How do you get a grip on a protein surface that mixes carboxylates with aromatic rings? The charged groups are comfortable in water and need compensation if they are buried, while the rings favour a close-fitting, nonpolar cover. That was the problem posed by our target, a barstar (barnase inhibitor) from Lachnospiraceae.

The target sequence was: MKNVLLSADGDIKVYSVPDIVEKNLEKIADEFSFEGGLFDVEDFIDWLNKYKYPYKKSVYIETIGCVGDVDELPDQYKNCKWYNF

The binder was a nanobody, and it began as: QVQLVESGGGLVQAGGSLRLSCAASGSTSRISSMGWYRQAPGKQRDFLAVISRDGDPTYADSVKGRFTISRDNAKNTAYLQMNSLKVEDTAVYYCAALVRLGRASRYWGQGTQVTVSS

Here is the predicted structure of the unmutated complex.
């Protein structure tokens, strides 16, 4: 499990996701978007947990708010992959 | 700005093949994934296939095994190889791209008509 940063032009949310999801975050999030998904973090996580990785669920960690760029992230998250829907 | 132009549509007999192309122009360095949809008259636009930046495809069940998506990143072009065409494949085929400039934005082509005759 690894932490990733997810946002949809708003607050950044931290999720712990399977390593394969973190490794392929752009590809998997783009697939969600193409298959007619909403551009919504919670809908993406629900889709992962129900249809893609039901036996290794992604979990919410915390919301870290809005930041303008990576330099404003807390130090513990500065090296996390970040996908904005 | 990204513009997408589809080509390769036309009339084909059932059982035949067509290859569609989608050329992207403009701010193409930010394109992450490219894909194909289709829309028959009076129906919703249906997802067909998507291909990642790294060339990994995903297909809708309805076309898996008959259609193959590919891309050439040097040319910023996606392709849809359509084999074993059926009359029910008749539709306008649309290219789409996801562009990541902050938020992911979906851009659409104008569409190309595919007509499959019996």
């Amino acid at each position: 499990m690894k932490n990733v940063l997810l946002s949809a032009d708003g607050d950044i949310k931290v999720y712990s996701v399977p390593d394969i999801v973190e490794k392929n975050l752009e590809k998997i999030a783009d697939e969600f978007s193409f298959e007619g998904g909403l551009f919504d973090v919670e809908d993406f996580i629900d889709w992962l947990n129900k249809y893609k990785y039901p036996y290794k669920k992604s979990v919410y960690i915390e919301t870290i708010g809005c930041v303008g760029d990576v330099d404003e992230l807390p130090d513990q998250y500065k090296n996390c992959k970040w996908y904005n829907f | 700005q990204v513009q997408l132009v589809e080509s390769g549509g036309g009339l084909v007999q059932a059982g035949g093949s067509l290859r569609l192309s989608c050329a992207a122009s403009g701010s193409t360095s930010r394109i992450s994934s490219m894909g194909w949809y289709r829309q028959a008259p009076g129906k919703q636009r249906d997802f067909l296939a998507v291909i990642s930046r790294d060339g990994d495809p995903t297909y809708a069940d309805s076309v898996k095994g008959r259609f193959t998506i590919s891309r050439d990143n040097a040319k910023n072009t996606a392709y849809l190889q359509m084999n074993s065409l059926k009359v029910e494949d008749t539709a306008v085929y649309y290219c789409a791209a996801l562009v990541r400039l902050g938020r992911a934005s979906r851009y659409w082509g104008q569409g190309t008509q595919v007509t499959v005759s019996s």

Residues are numbered sequentially along each chain, not by an antibody scheme. Every structure and binding effect here was computed, and none was measured. Each variant was compared with the reference, meaning the best design up to that point. The starting nanobody had no reliably modelled position on the target, so comparisons with it were tentative.

We began in the binder's CDR2. When Val50→Asp was introduced, binding was predicted to weaken. Burying a carboxylate in place of a nonpolar group can be costly, but neither version docked convincingly, so that was only a possible explanation.

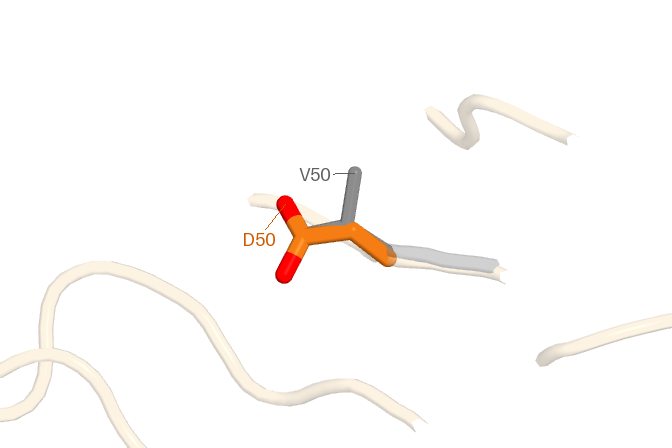
Val50→Asp, with the old binder overlaid on the new pose and no target residue near enough to draw; close-ups show old side chains in gray, new ones in orange and target residues in blue. Each close-up shows one of several predicted models, with close polar atoms joined by dashes; a bond that most other predictions lack is treated as absent in the text.

In the binder's CDR1, the Ser33→Thr substitution compromised predicted affinity. Threonine kept the hydroxyl and added a methyl group, but without a dependable complex we could not say what that methyl encountered.

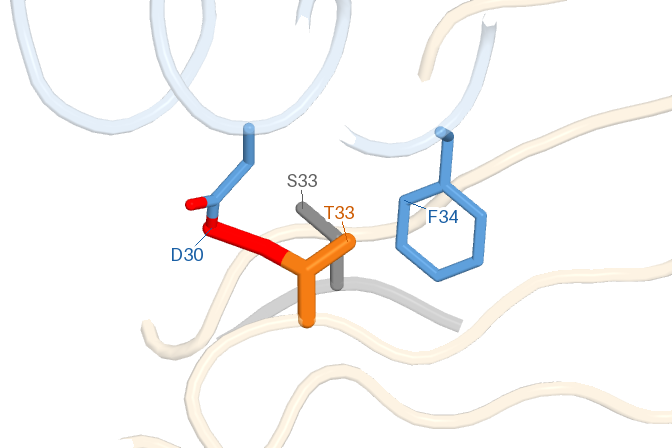
Ser33→Thr with the target's Asp30 and Phe34.

Binding was next evaluated for Ser33→Gly, Arg53→Leu, Ala97→Pro and Gly102→Asn together, which hurt it in the prediction. These altered backbone flexibility and removed a positive charge. The binding mode remained uncertain, and no single substitution could be blamed.

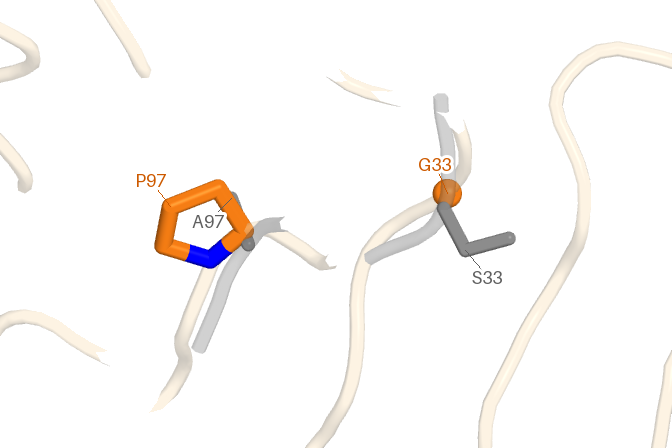
Ser33→Gly and Ala97→Pro, with the old binder overlaid on the new pose and no target residue in drawing range.

Following Ser32→Val in CDR1, the nanobody was expected to bind more weakly. A small hydrogen-bonding side chain had become branched and nonpolar, although there were no trustworthy contacts to explain the result.

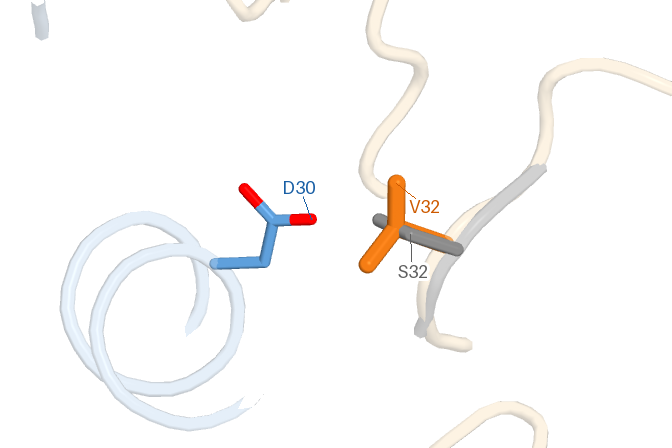
Ser32→Val with the target's Asp30, the old binder overlaid on the new pose.

The Arg106→Tyr variant, in CDR3, was a weaker predicted binder than the reference. Trading a flexible cation for an aromatic ring left the docking unresolved, and the cause with it.

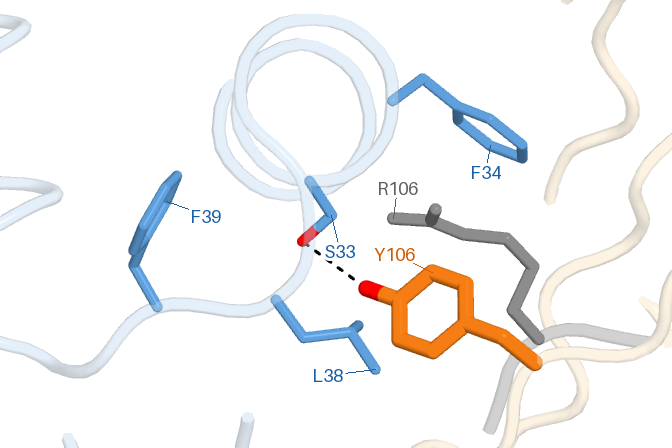
Arg106→Tyr with the target's Ser33, Phe34, Leu38 and Phe39.

Back in CDR1, the computed outcome of Ser33→Val was a less stable complex. Again no clear pose emerged. Valine and threonine both branch close to the backbone, so their shared result hinted that this position had little room.

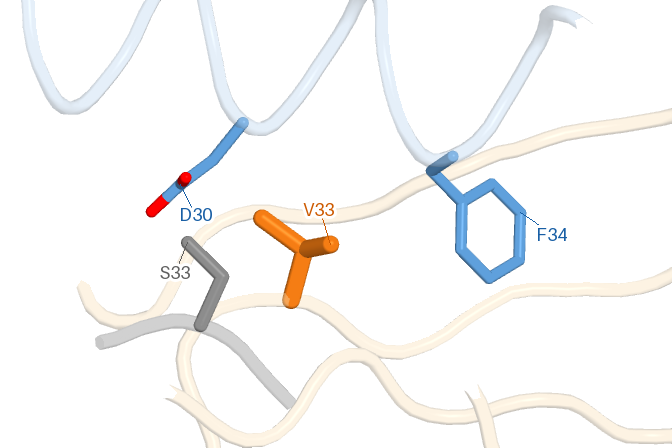
Ser33→Val with the target's Asp30 and Phe34.

When Thr58→Ser was introduced into CDR2, predicted binding stayed about the same. This conservative substitution removed only a methyl group and did not settle the pose. The starting design remained the reference.

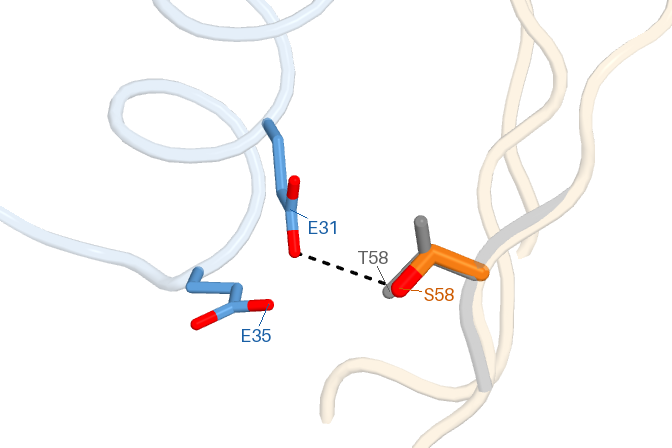
Thr58→Ser with the target's Glu31 and Glu35.

The combination of Ser52→Tyr and Pro57→Ala in CDR2 with Arg103→Lys and Ala104→Val in CDR3 boosted predicted affinity. Now we had a credible complex. The binder's Tyr52 lay against Lys27, Asp30 and Glu31 on a target helix, while its Ala57 made no persistent contact. Lys103 formed a salt bridge with the target's Asp9. Val104 rested on the target's Tyr83, and its backbone hydrogen-bonded to that of Asn84, on a target strand. The gain belonged to the set as a whole, and all four were carried into the new reference.

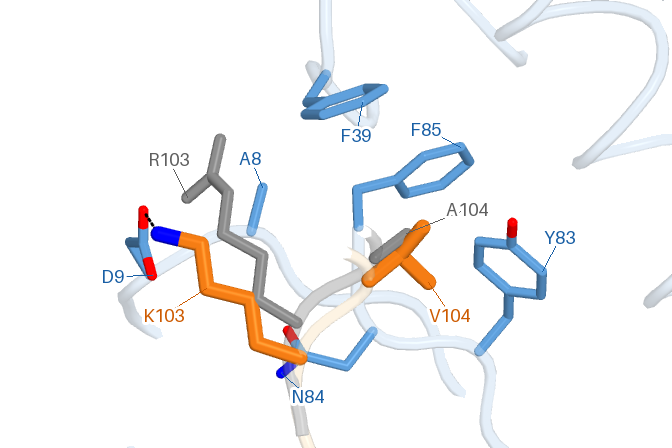
Ala104→Val and Arg103→Lys with the target's Ala8, Asp9, Phe39, Tyr83, Asn84 and Phe85.

Binding was then evaluated for Ser32→Asn, which was predicted to hurt it. The serine had touched the target's Glu26 and hydrogen-bonded to Asp30; with asparagine, the pose became uncertain. Since valine had also fared worse, the position probably favoured a small hydroxyl-bearing side chain, and polarity alone was not enough.

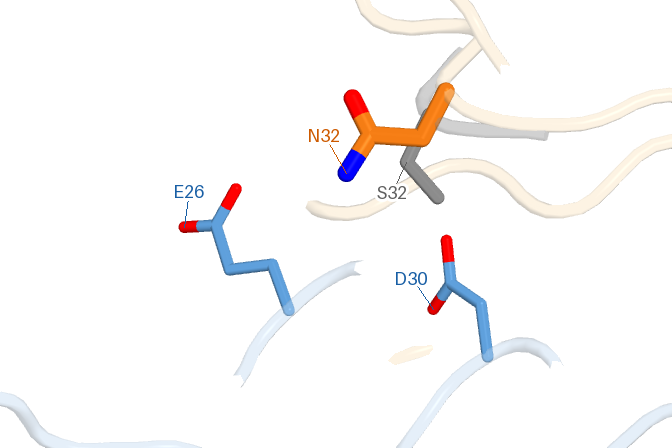
Ser32→Asn with the target's Glu26 and Asp30.

Following Leu98→Asp in CDR3, the nanobody was expected to bind far more weakly. Leucine had nestled against the target's Asp30 and Phe34, and the variant lost its well-defined pose. Plausibly, the substitution both uncovered the ring and set one negative charge beside another.

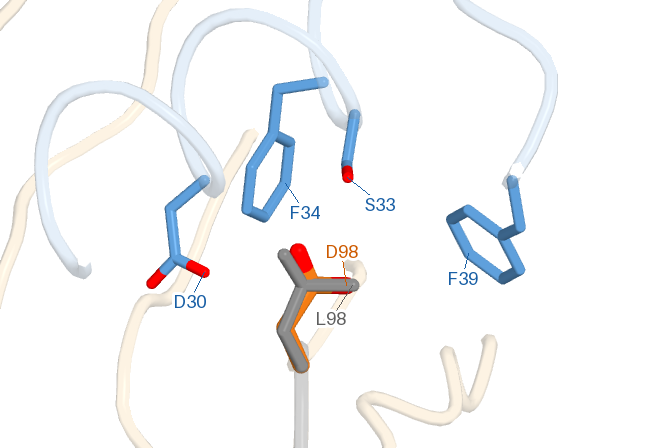
Leu98→Asp, overlaid on the earlier design's pose, with the target's Asp30, Ser33, Phe34 and Phe39.

The Leu98→Val variant was a far weaker predicted binder than the reference. It too could not be placed reliably, although valine is nonpolar and uncharged. So charge could not be the whole story here. Both replacements were shorter than leucine, suggesting that its reach and shape mattered for covering the target's Phe34.

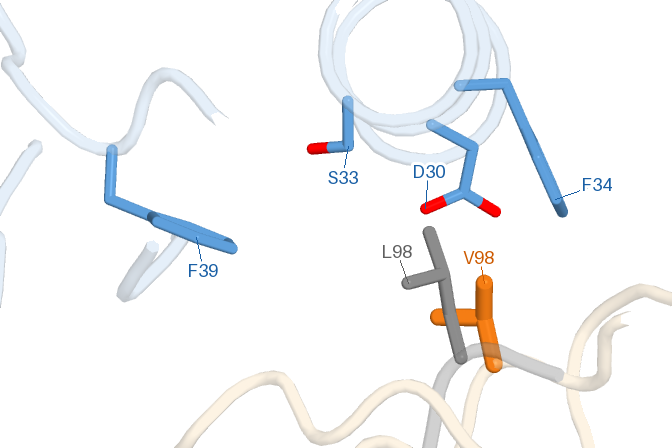
Leu98→Val with the target's Asp30, Ser33, Phe34 and Phe39.

The computed outcome of Tyr52→Ser, which restored the original CDR2 residue, was a destabilized complex. The ring's contacts with the target's Lys27, Asp30 and Glu31 were gone, and so was a dependable pose. This isolated one of the four earlier substitutions and showed that tyrosine contributed in this background, probably by laying a broad face over the helix's side chains.

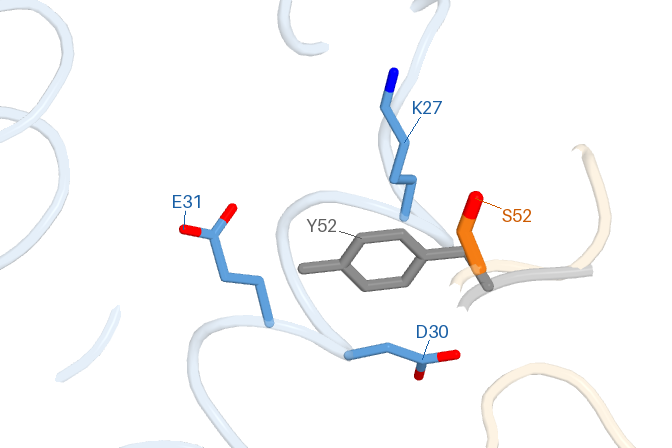
Tyr52→Ser with the target's Lys27, Asp30 and Glu31.

When Arg100→Lys was introduced into CDR3, binding was predicted to improve. Arginine had leaned on the target's Glu26 and Tyr83, forming a salt bridge with Glu26. Lysine kept that bridge and the Tyr83 contact, and also paired with Asp30. Elsewhere, the binder's Ala96 met the target's Phe34, and its Lys103 met Phe85. The benefit could have come from the new pairing or from a slimmer side chain letting the loop settle. This became the reference.

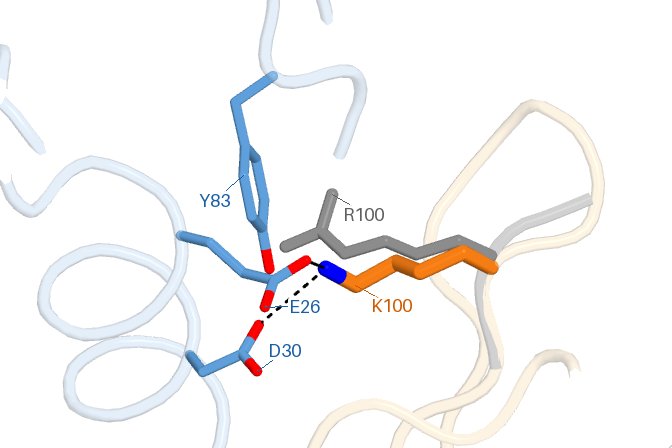
Arg100→Lys with the target's Glu26, Asp30 and Tyr83.

The Arg106→Met substitution boosted predicted affinity. Arginine had hydrogen-bonded to the backbone of the target's Ser33, whereas methionine lay against that residue and Phe34, although the binder's Ala96 loosened its contact with the ring. A flexible, nonpolar chain seemed to suit this spot. Tyrosine had not helped here, perhaps because it was too rigid, though it was tried before there was a clear pose. Methionine was carried forward.

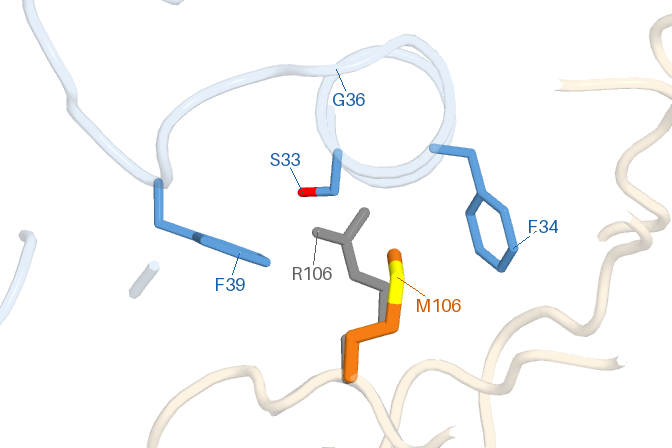
Arg106→Met with the target's Ser33, Phe34, Gly36 and Phe39.

Binding was evaluated for Ala96→Tyr, at the base of CDR3, which hurt it severely in the prediction. Alanine had only grazed the target's Phe34, and with tyrosine no convincing pose remained. The likely lesson was that a light contact need not mean there is space for a ring.

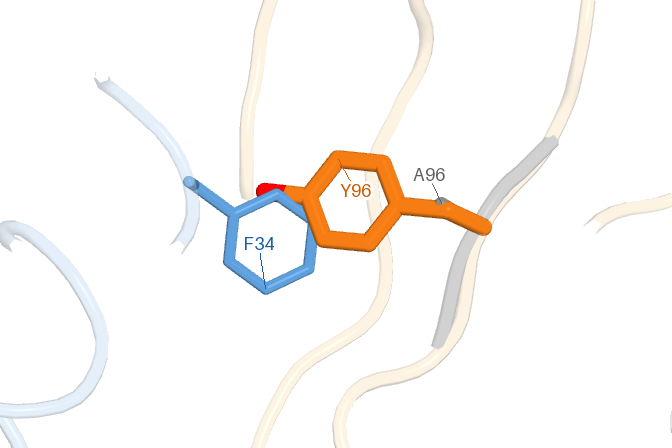
Ala96→Tyr, overlaid on the earlier design's pose, with the target's Phe34.

Following Ser32→Phe, Tyr52→Leu, Arg53→Ser and Leu98→Trp together, the nanobody was expected to bind far more weakly. Ser32 had hydrogen-bonded to the target's Asp30, Tyr52 had covered the helix, Arg53 had paired with Glu26, and Leu98 had touched Asp30, Ser33 and Phe34. With all of them changed, the docking became unreliable, and we could not apportion the loss.

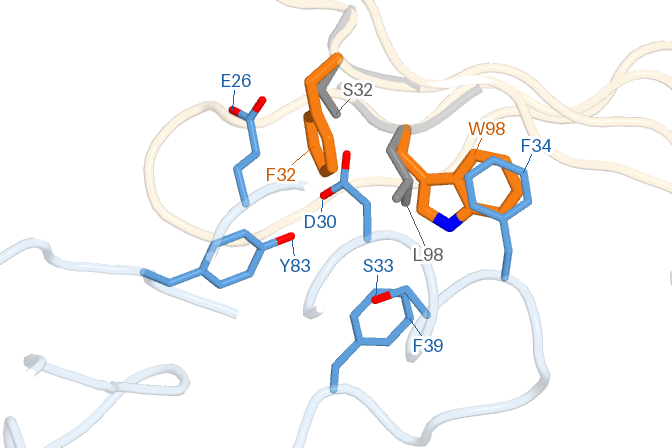
Leu98→Trp and Ser32→Phe, overlaid on the earlier design's pose, with the target's Glu26, Asp30, Ser33, Phe34, Phe39 and Tyr83.

The Lys100→Asn variant was a far stronger predicted binder than the reference, and replaced it. Yet asparagine had no lasting contact with the target, giving up lysine's salt bridges to Glu26 and Asp30 and its packing on Tyr83. Around it, the binder's Ser32 regained contact with Glu26, Ala96 returned to Phe34, and Lys103 hydrogen-bonded to the Phe85 backbone. Meanwhile the binder's Ser33 lost touch with Phe34, and Val104 with Phe85. These contacts did not readily explain so large a gain. Still, arginine to lysine to asparagine was a steady reduction in size, so perhaps a smaller residue let the surrounding loops seat better.

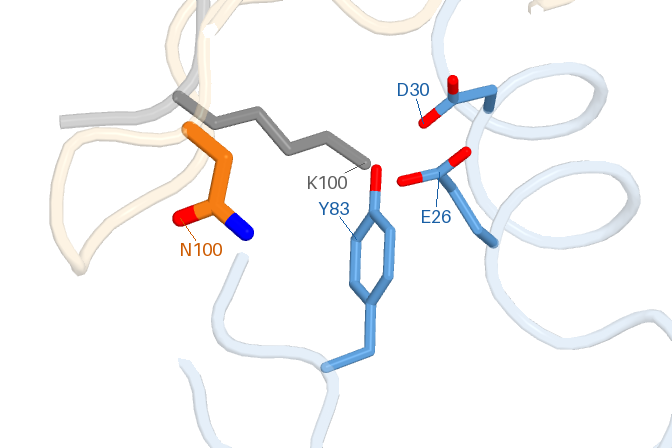
Lys100→Asn with the target's Glu26, Asp30 and Tyr83.

For Arg53→Phe, Asp54→Tyr, Leu98→His and Val104→Phe together, the computed outcome was a greatly destabilized complex. The binder's Arg53 and Asp54 had formed salt bridges with the target's Glu26 and Lys27, respectively. Leu98 had sat against Asp30, Ser33 and Phe34, and Val104 along Tyr83 and Asn84. With rings at all these positions, the pose was no longer credible. Lost charge pairing and crowding were both plausible, but could not be separated.

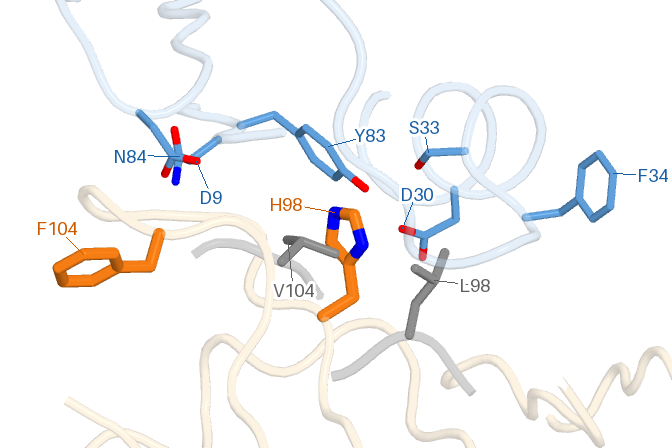
Leu98→His and Val104→Phe with the target's Asp9, Asp30, Ser33, Phe34, Tyr83 and Asn84.

The best design overall was therefore the one reached with Lys100→Asn. It differed from the start by Ser52→Tyr, Pro57→Ala, Arg100→Asn, Arg103→Lys, Ala104→Val and Arg106→Met, and was predicted to bind far better, with a well-defined interface.

Its sequence was: QVQLVESGGGLVQAGGSLRLSCAASGSTSRISSMGWYRQAPGKQRDFLAVIYRDGDATYADSVKGRFTISRDNAKNTAYLQMNSLKVEDTAVYYCAALVNLGKVSMYWGQGTQVTVSS

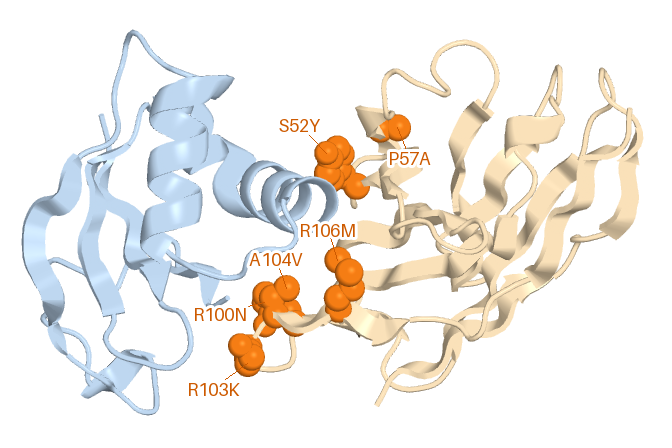
The final complex, with the target in pale blue, the binder in pale orange and side chains that differ from the start as orange spheres.

So what did this target want? The predictions favoured a fitted, largely nonpolar cradle for its Phe34, made from the binder's framework Tyr37 and Phe47 together with Val50, Ala96, Leu98 and Met106. Tyr37 also hydrogen-bonded to the Phe34 backbone. The preferred side chains were leucine at 98, something small at 96 and flexible methionine at 106.

Along the target's charged helix, they favoured tyrosine at binder position 52 and small serines at 32 and 33 to hydrogen-bond with Asp30. Arg53 complemented the target's Glu26, and Asp54 and Asp56 its Lys27, although these pairings were never tested singly. Nor were the CDR3 contacts at the other patch, where Gly102 and Val104 used their backbones to engage the target's Asn84, Val104 rested on Tyr83, and Lys103 reached Asp9 and Phe85.

The predictions argued against shortening Leu98, shrinking Tyr52, enlarging Ser32 or Ala96 and, more tentatively, putting a branched residue at binder position 33 or an acid at 50. And at position 100 they favoured short, neutral asparagine over a long cation, even though the cation made salt bridges to this acidic surface.